# Changing an antibody Fv against a bacterial 4Fe-4S ferredoxin-type domain-containing protein

Target sequence: MKNKTAKPKIDIERCKGCLLCVSVCPGKALALSGELNERGLRYVILKDTDKCTGCGMCALVCPDCAIEIKS

Starting Fv, with each chain numbered sequentially: VH: QVQLVESGGVVVQPGGSLRLSCAASGFTFSNYFMHWVRQAPGKGLEWVSLILDTGGVTHYSDSVKGRFTISRDNSKNSLYLQMNSLRTEDTALYYCAKGSSDPTLVYVLDAWGQGTLVTVSS VL: QSVLTQPPSASGTPGQRVTISCSGSSAYIAYVDMNWYQHLPGTAPKLLIYSNNKRPSGVPDRFSGSKSGTSASLAISGLQSEDEADYYCAAVHPSEILVFGGGTKLTVL

Co-folded model of the target and the binder:
């Protein structure tokens, strides 16, 4: 179910950079930030909000529960 | 030329342990997610485990979680699978497989080894 | 219950077009890419199709993939004797991480 106002919010300290969310994003709106979190791990950001379809797949697949869908 | 060569598969008894190795060449090993995939006799492919390019993050299928440990040594271009508490249903040909370089394709396995056979039998 | 369901076998004669289906058991399959692997027993598996319909370098254009909703299809045109192999669809999965279909044994008659 698409909701164009619903966007992922990534808890950068929970993210471990496994890229499952990047691999499933239909709009390719997610990418690595290019930075490390306080744990020294790579993390994902919503790079291009215009490409996000609001599908929520990223939150569904995240094994670290690092992604919350917010409006 | 990408090459992945698995070794270490032998016959072991249930409850035993075994370590598999995979030697990688022809690519910058430390830049890629690596996977183990297995195929039981007469069955299809089953994903077993992955390890991120940096080595610090791992995932396992539920069928092996708690018994198998994936690891890598980037200085030796080597991937490993430590298998403990082996069961007869772990009998399979074990493949080493490489993810793609594109961040959207790290779960696409674009190169595979020929496999090493593990037989768990009493 | 299989996440990805394939027919266990398929067959065709040289020169024919054969399709192999892959059906997802849940709606999430509509939102993920399907990949296909070819496996000749005794050899390494080979990536055949990625991102639903893209071919890696070295894969002939007679192999094609498509996906609509929760269903995907691999098509082989101009069937050749060397196409006799096992074929697997695959996708990422929320709890299983990476899943394969049960595989389809293609026989060239």
């Amino acid at each position: 179910m698409k909701n164009k106002t619903a966007k992922p919010k990534i808890d950068i300290e929970r993210c471990k950079g496994c890229l499952l969310c990047v691999s499933v994003c239909p709009g390719k709106a997610l990418a690595l930030s290019g930075e490390l979190n306080e744990r020294g791990l790579r993390y994902v950001i919503l790079k291009d909000t215009d490409k996000c379809t609001g599908c929520g797949m990223c939150a569904l697949v995240c094994p670290d529960c690092a992604i919350e869908i917010k409006s | 030329q990408v090459q992945l060569v698995e070794s270490g598969g032998v016959v072991v008894q249930p409850g035993g342990s075994l370590r598999l190795s995979c030697a990688a060449s022809g690519f910058t090993f430390s830049n890629y997610f690596m996977h183990w995939v297995r195929q039981a006799p007469g069955k299809g492919l089953e994903w077993v485990s992955l390890i991120l390019d940096t080595g610090g993050v791992t995932h396992y299928s539920d069928s092996v979680k708690g018994r198998f440990t994936i690891s890598r040594d980037n200085s030796k271009n080597s991937l490993y699978l430590q298998m403990n508490s082996l069961r007869t249903e772990d009998t399979a040909l074990y493949y080493c497989a490489k993810g793609s370089s594109d961040p959207t394709l790290v779960y696409v396995l674009d190169a595979w080894g020929q496999g090493t056979l593990v037989t768990v039998s009493s | 219950q299989s996440v990805l369901t394939q027919p266990p076998s398929a067959s065709g004669t040289p020169g024919q077009r054969v399709t192999i289906s892959c059906s997802g058991s849940s709606a999430y399959i509509a939102y993920v890419d399907m990949n296909w692997y070819q496996h000749l027993p005794g050899t390494a598996p080979k990536l055949l199709i990625y991102s639903n319909n893209k071919r890696p370098s070295g894969v002939p254009d007679r192999f094609s993939g498509s996906k609509s909703g929760t269903s995907a299809s691999l098509a082989i045109s101009g069937l050749q004797s060397e196409d006799e192999a096992d074929y697997y669809c695959a996708a990422v999965h929320p709890s299983e991480i990476l899943v394969f279909g049960g595989g389809t044994k293609l026989t060239v008659l």

Every structure, gain and loss described here is a computational estimate, not a measurement.

## Trial 1: VH Y107M

VH Y107M brings a large predicted loss against the starting design, our first reference. In CDR-H3, the tyrosine hydrogen-bonds to the backbone of target C18 and rests against target L20. Methionine has neither the ring nor the hydroxyl, and the variant cannot be placed reliably on the target.

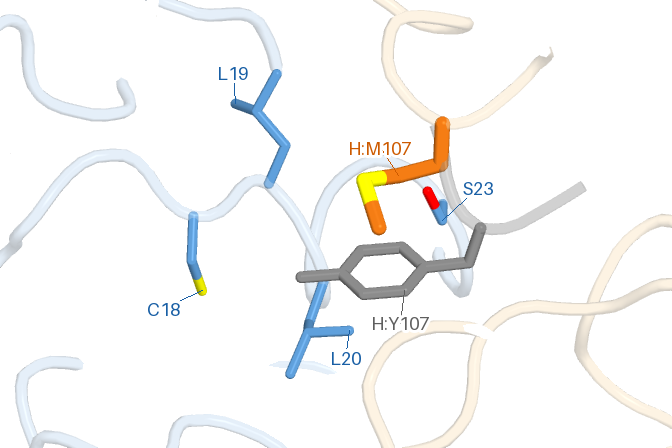
VH Y107M, with the old side chain in gray, the new one in orange and target C18, L19, L20 and S23 in blue. Each close-up shows one of several predicted models, with close polar atoms joined by dashes; the discussion ignores those that don't recur across predictions.

## Trial 2: VL A30G + V92I

VL A30G + V92I comes out ahead in the prediction and becomes the reference. VL position 30, in CDR-L1, has no stable target contact before or after. In CDR-L3, isoleucine meets target L20 and V24 as valine does, while VL P94 loses touch with target V61. The extra carbon may fill this hydrophobic patch better, but neither change is tested alone.

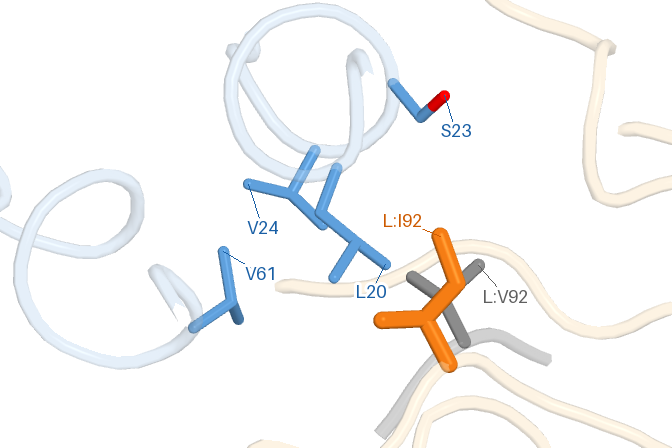
VL V92I with target L20, S23, V24 and V61.

## Trial 3: VH V57T + Y107M

VH V57T + Y107M is predicted to be very damaging. The threonine, in CDR-H2, adds a hydrogen bond to the backbone of target K16. Methionine still reaches target L20 but gives up the bond to C18, and VL V32 parts from target V24. Given trial 1, VH Y107M is the likely main cause.

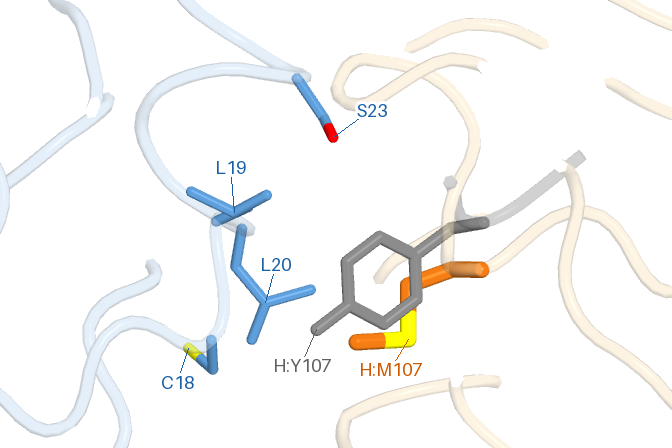
VH Y107M beside target C18, L19, L20 and S23.

## Trial 4: VH V57T

On its own, VH V57T gives a predicted loss. Threonine keeps valine's contact with target K16 and bonds to its backbone. VH L52 picks up target G17 and VL P94 regains target V61, but VL V32 loses target V24. The new bond may not repay the cost of taking a hydroxyl out of water.

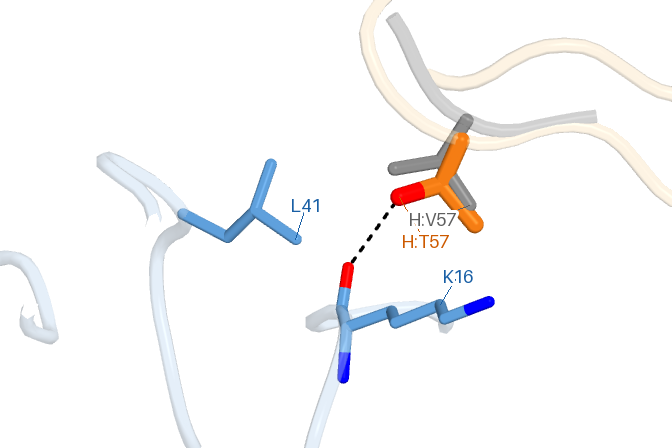
VH V57T with target K16 and L41.

## Trial 5: VH P103L + VL M34F

The prediction puts VH P103L + VL M34F far behind the reference. The CDR-H3 proline only grazes target L19, V22 and S23, whereas leucine settles against L19. VL position 34 has no lasting target contact either way. VL P94 gains target V61, and VL V32 loses target V24. Removing a rigid proline or adding a bulky ring could distort the loops.

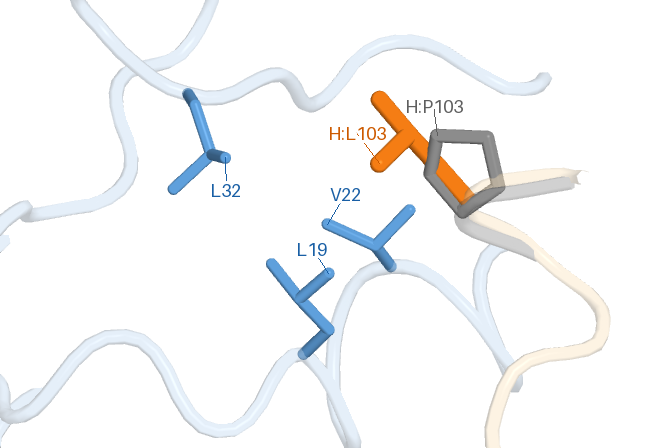
VH P103L with target L19, V22 and L32.

## Trial 6: VH V57H + VL V32I

A large predicted loss follows VH V57H + VL V32I. Like the valines they replace, the histidine lies against target K16 and the CDR-L1 isoleucine against target V24. The contacts do not explain this result.

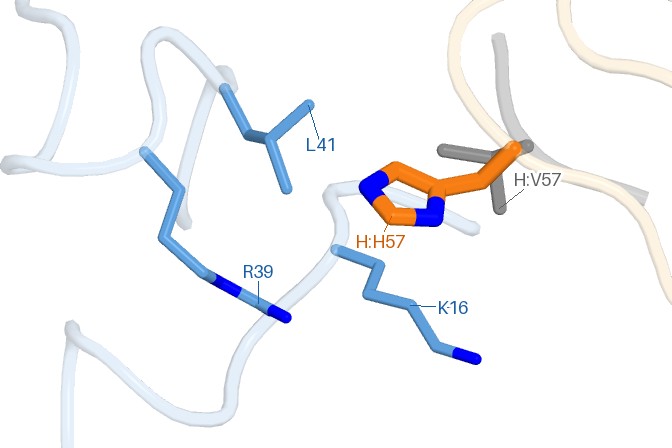
VH V57H with target K16, R39 and L41.

## Trial 7: VH Y107M

Made alone on the current reference, VH Y107M is predicted to be severely damaging. The tyrosine's bond to target C18 and contact with L20 give way to an uncertain binding arrangement. The VL changes from trial 2 evidently do not compensate.

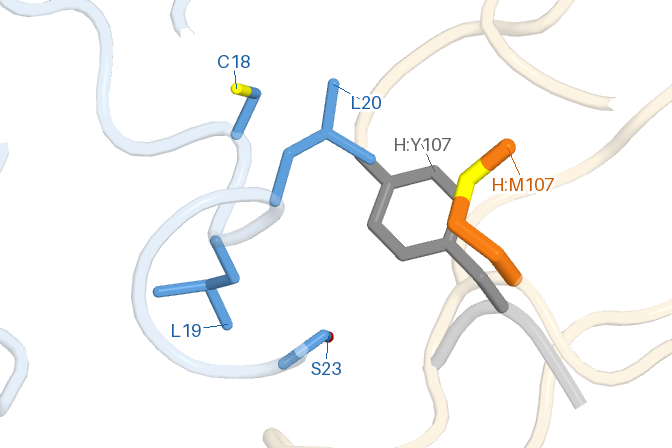
VH Y107M near target C18, L19, L20 and S23.

## Trial 8: VL I29F

VL I29F yields a predicted gain and is carried forward. Neither side chain holds a steady contact with the target, but its CDR-L1 neighbor VL Y28 now reaches target L60. The larger ring may act indirectly, shaping the loop so that the tyrosine fits the target's hydrophobic helix.

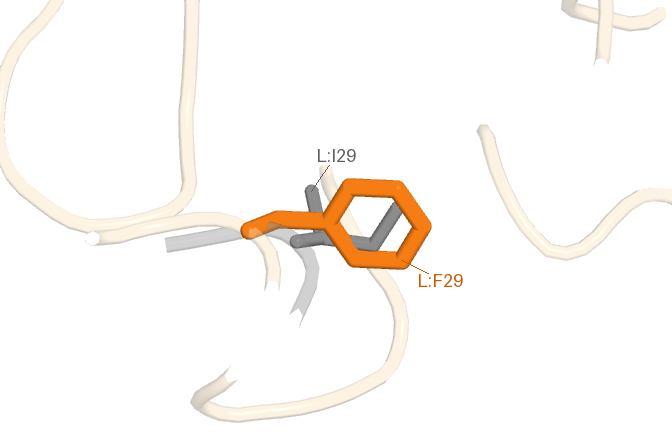
VL I29F, with no target residue near enough to draw.

## Trial 9: VH Y107M + VL Y28F

VH Y107M + VL Y28F comes out far behind in the prediction. In the reference, VH Y107 holds target C18 and L20, while VL Y28 covers target M57, L60 and V61. The variant has no dependable placement. Since VH Y107M could account for that by itself, we learn little about VL Y28F.

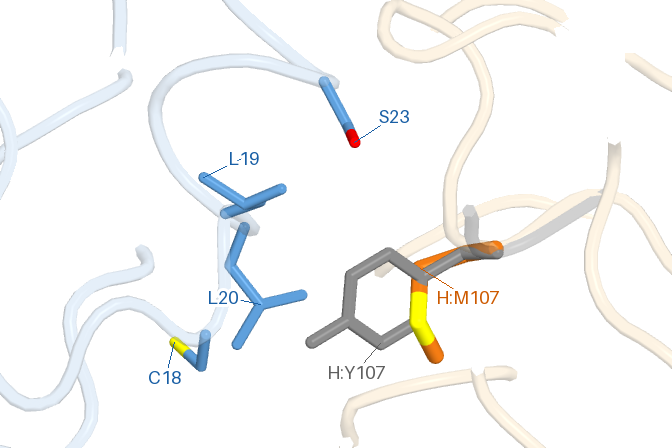
VH Y107M laid onto the earlier design's pose, with target C18, L19, L20 and S23.

## Trial 10: VH Y107M

VH Y107M alone again produces a large predicted loss. Without the tyrosine to bond to target C18 and press against C18 and L20, the modelled complex is uncertain even with VL Y28 intact.

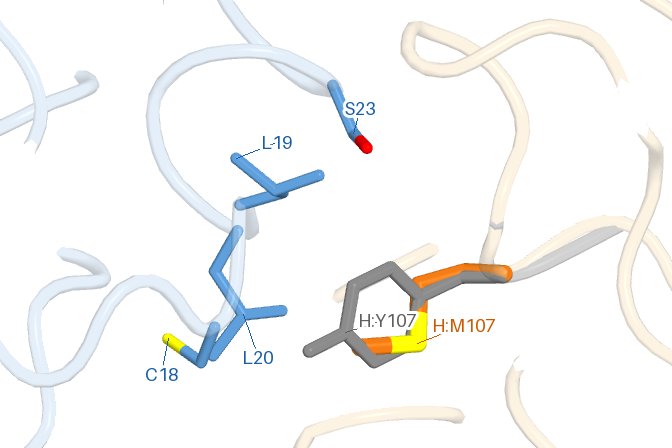
VH Y107M superimposed on the earlier design's pose, beside target C18, L19, L20 and S23.

## Trial 11: VH Y107F + VL I97V

Together, VH Y107F + VL I97V are predicted to be highly damaging. Both original residues touch target L20, and no reliable arrangement emerges for the variant. Phenylalanine lacks the hydroxyl needed to bond to target C18, a plausible cause, though shortening the CDR-L3 isoleucine may also matter.

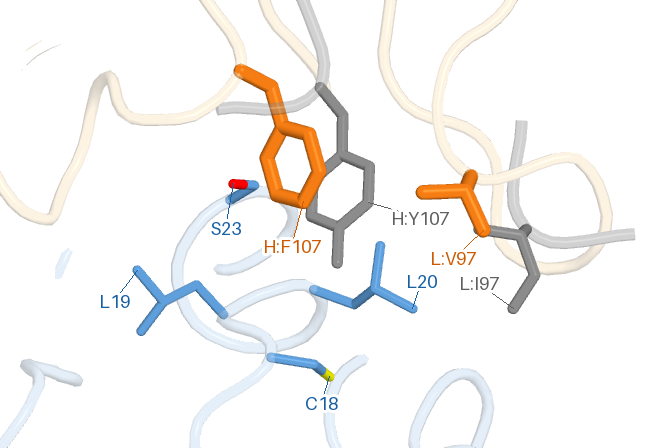
VH Y107F + VL I97V with target C18, L19, L20 and S23.

## Trial 12: VH T104I

For VH T104I, the predicted loss is large. This CDR-H3 position keeps its backbone hydrogen bond to target S23 and adds contacts with target V22 and K28, while VL P94 gains target V61. These contacts do not account for the loss. Perhaps the site suits a smaller, polar side chain.

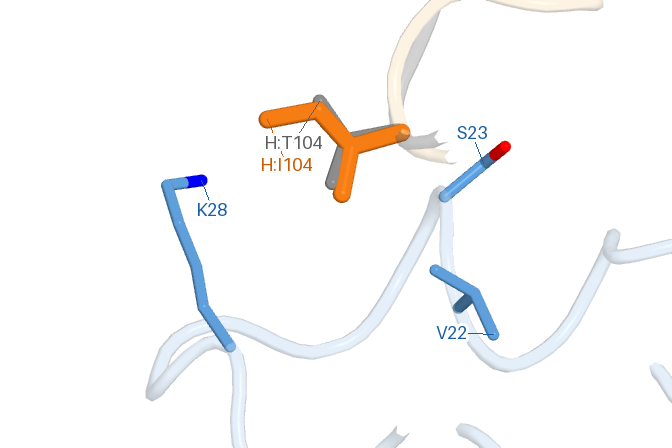
VH T104I with target V22, S23 and K28.

## Trial 13: VH V106T + VL P94H

VH V106T + VL P94H falls far behind in the prediction. In CDR-H3, valine sits against target L19, but threonine only brushes target C18, L19 and S23. The histidine keeps proline's contact with target L60 and adds V61, yet VL Y31 loses target C55 and VL V32 loses target V24. Both changes bring polar groups to hydrophobic surfaces, so either could be responsible.

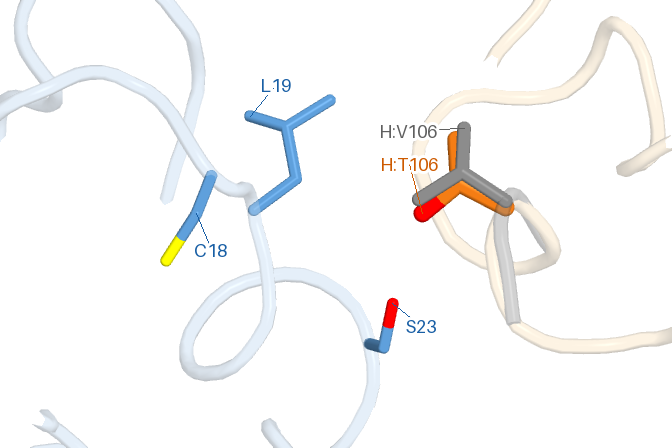
VH V106T with target C18, L19 and S23.

## Trial 14: VH D53H + Y107F

VH D53H + Y107F leads to a large predicted loss. It removes both the CDR-H2 carboxylate that forms a salt bridge with target R42 and the hydroxyl that bonds to target C18. The Fv's position becomes uncertain, and the two effects cannot be separated.

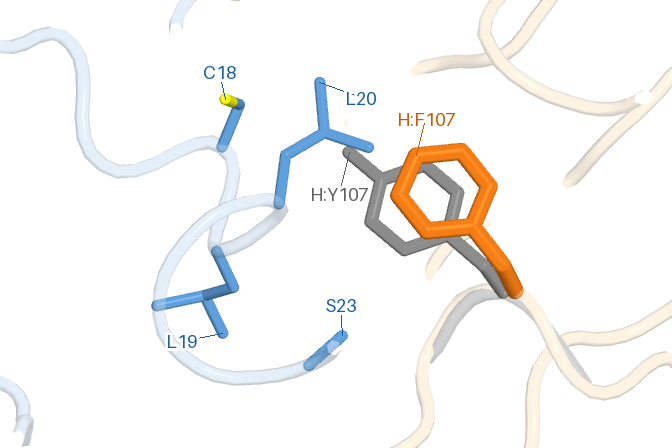
VH Y107F laid onto the earlier design's pose, with target C18, L19, L20 and S23.

## Trial 15: VH V106A + Y107W

VH V106A + Y107W is predicted to be very damaging. Alanine still touches target L19, and tryptophan keeps the bond to target C18 and the contact with L20, though it no longer presses against C18. VH V57 gains target L41. Preserving the bond is therefore not enough here: the larger ring may fit poorly, or alanine may cover too little.

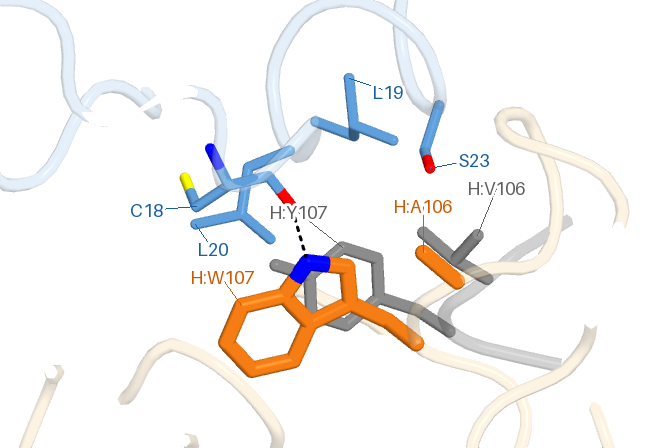
VH V106A + Y107W with target C18, L19, L20 and S23.

## Trial 16: VH T58N + H59L

VH T58N + H59L delivers a predicted gain and becomes the reference. In CDR-H2, leucine keeps histidine's contact with target P63 and adds K16. Asparagine just skims target K16, where threonine has no steady contact, and VH T104 loses its backbone bond to target S23. Leucine may suit the proline ring and lysine's hydrocarbon stem, but the gain belongs to the pair.

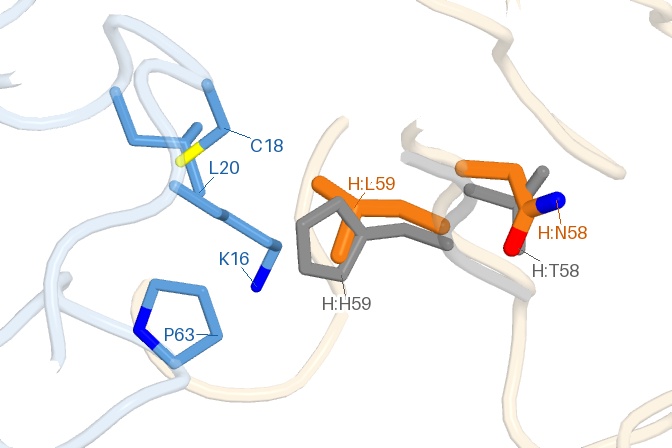
VH T58N + H59L with target K16, C18, L20 and P63.

## The final design: VH T58N + H59L and VL I29F + A30G + V92I

The best design combines the changes from trials 2, 8 and 16. It comes out far ahead of the start in the prediction, with a confidently modelled interface.

Final Fv: VH: QVQLVESGGVVVQPGGSLRLSCAASGFTFSNYFMHWVRQAPGKGLEWVSLILDTGGVNLYSDSVKGRFTISRDNSKNSLYLQMNSLRTEDTALYYCAKGSSDPTLVYVLDAWGQGTLVTVSS VL: QSVLTQPPSASGTPGQRVTISCSGSSAYFGYVDMNWYQHLPGTAPKLLIYSNNKRPSGVPDRFSGSKSGTSASLAISGLQSEDEADYYCAAIHPSEILVFGGGTKLTVL

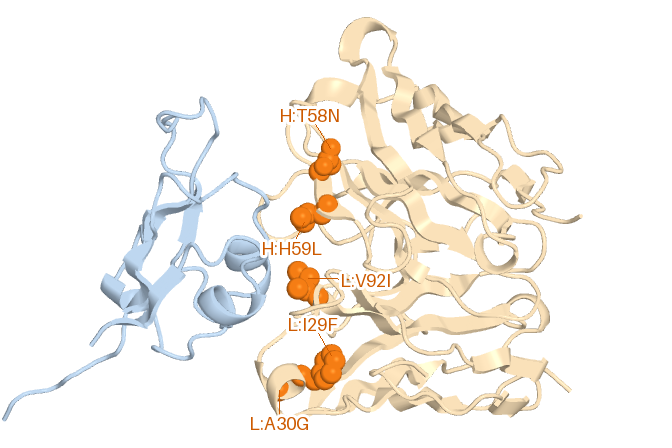
The whole final complex, with the target in pale blue, the binder in pale orange and side chains that differ from the start as orange spheres.

## What this target wants from a binder

The predictions favor tyrosine at VH 107, bonded to the backbone of target C18 and resting on L20. Every variant replacing it falls far behind, although only methionine is tested alone.

Around it, they favor hydrophobic side chains. VH F33, L52 and V106 cover target C18 and L19, while VL V32, I92 and I97 cover target L20 and V24. The rings of VL Y28, Y31 and P94 meet the target helix bearing M57, L60 and V61. VH V57 and L59 lie along target K16, with VH L59 also reaching target P63, and acidic VH D53 pairs with target R42. Behind the interface, phenylalanine is preferred to isoleucine at VL 29.

The predictions argue against threonine at VH 57 and isoleucine at VH 104, even though both add contacts. Less certainly, since the evidence comes from paired changes, they also discourage polar replacements at VH 106 and VL 94 and removal of the charge at VH 53.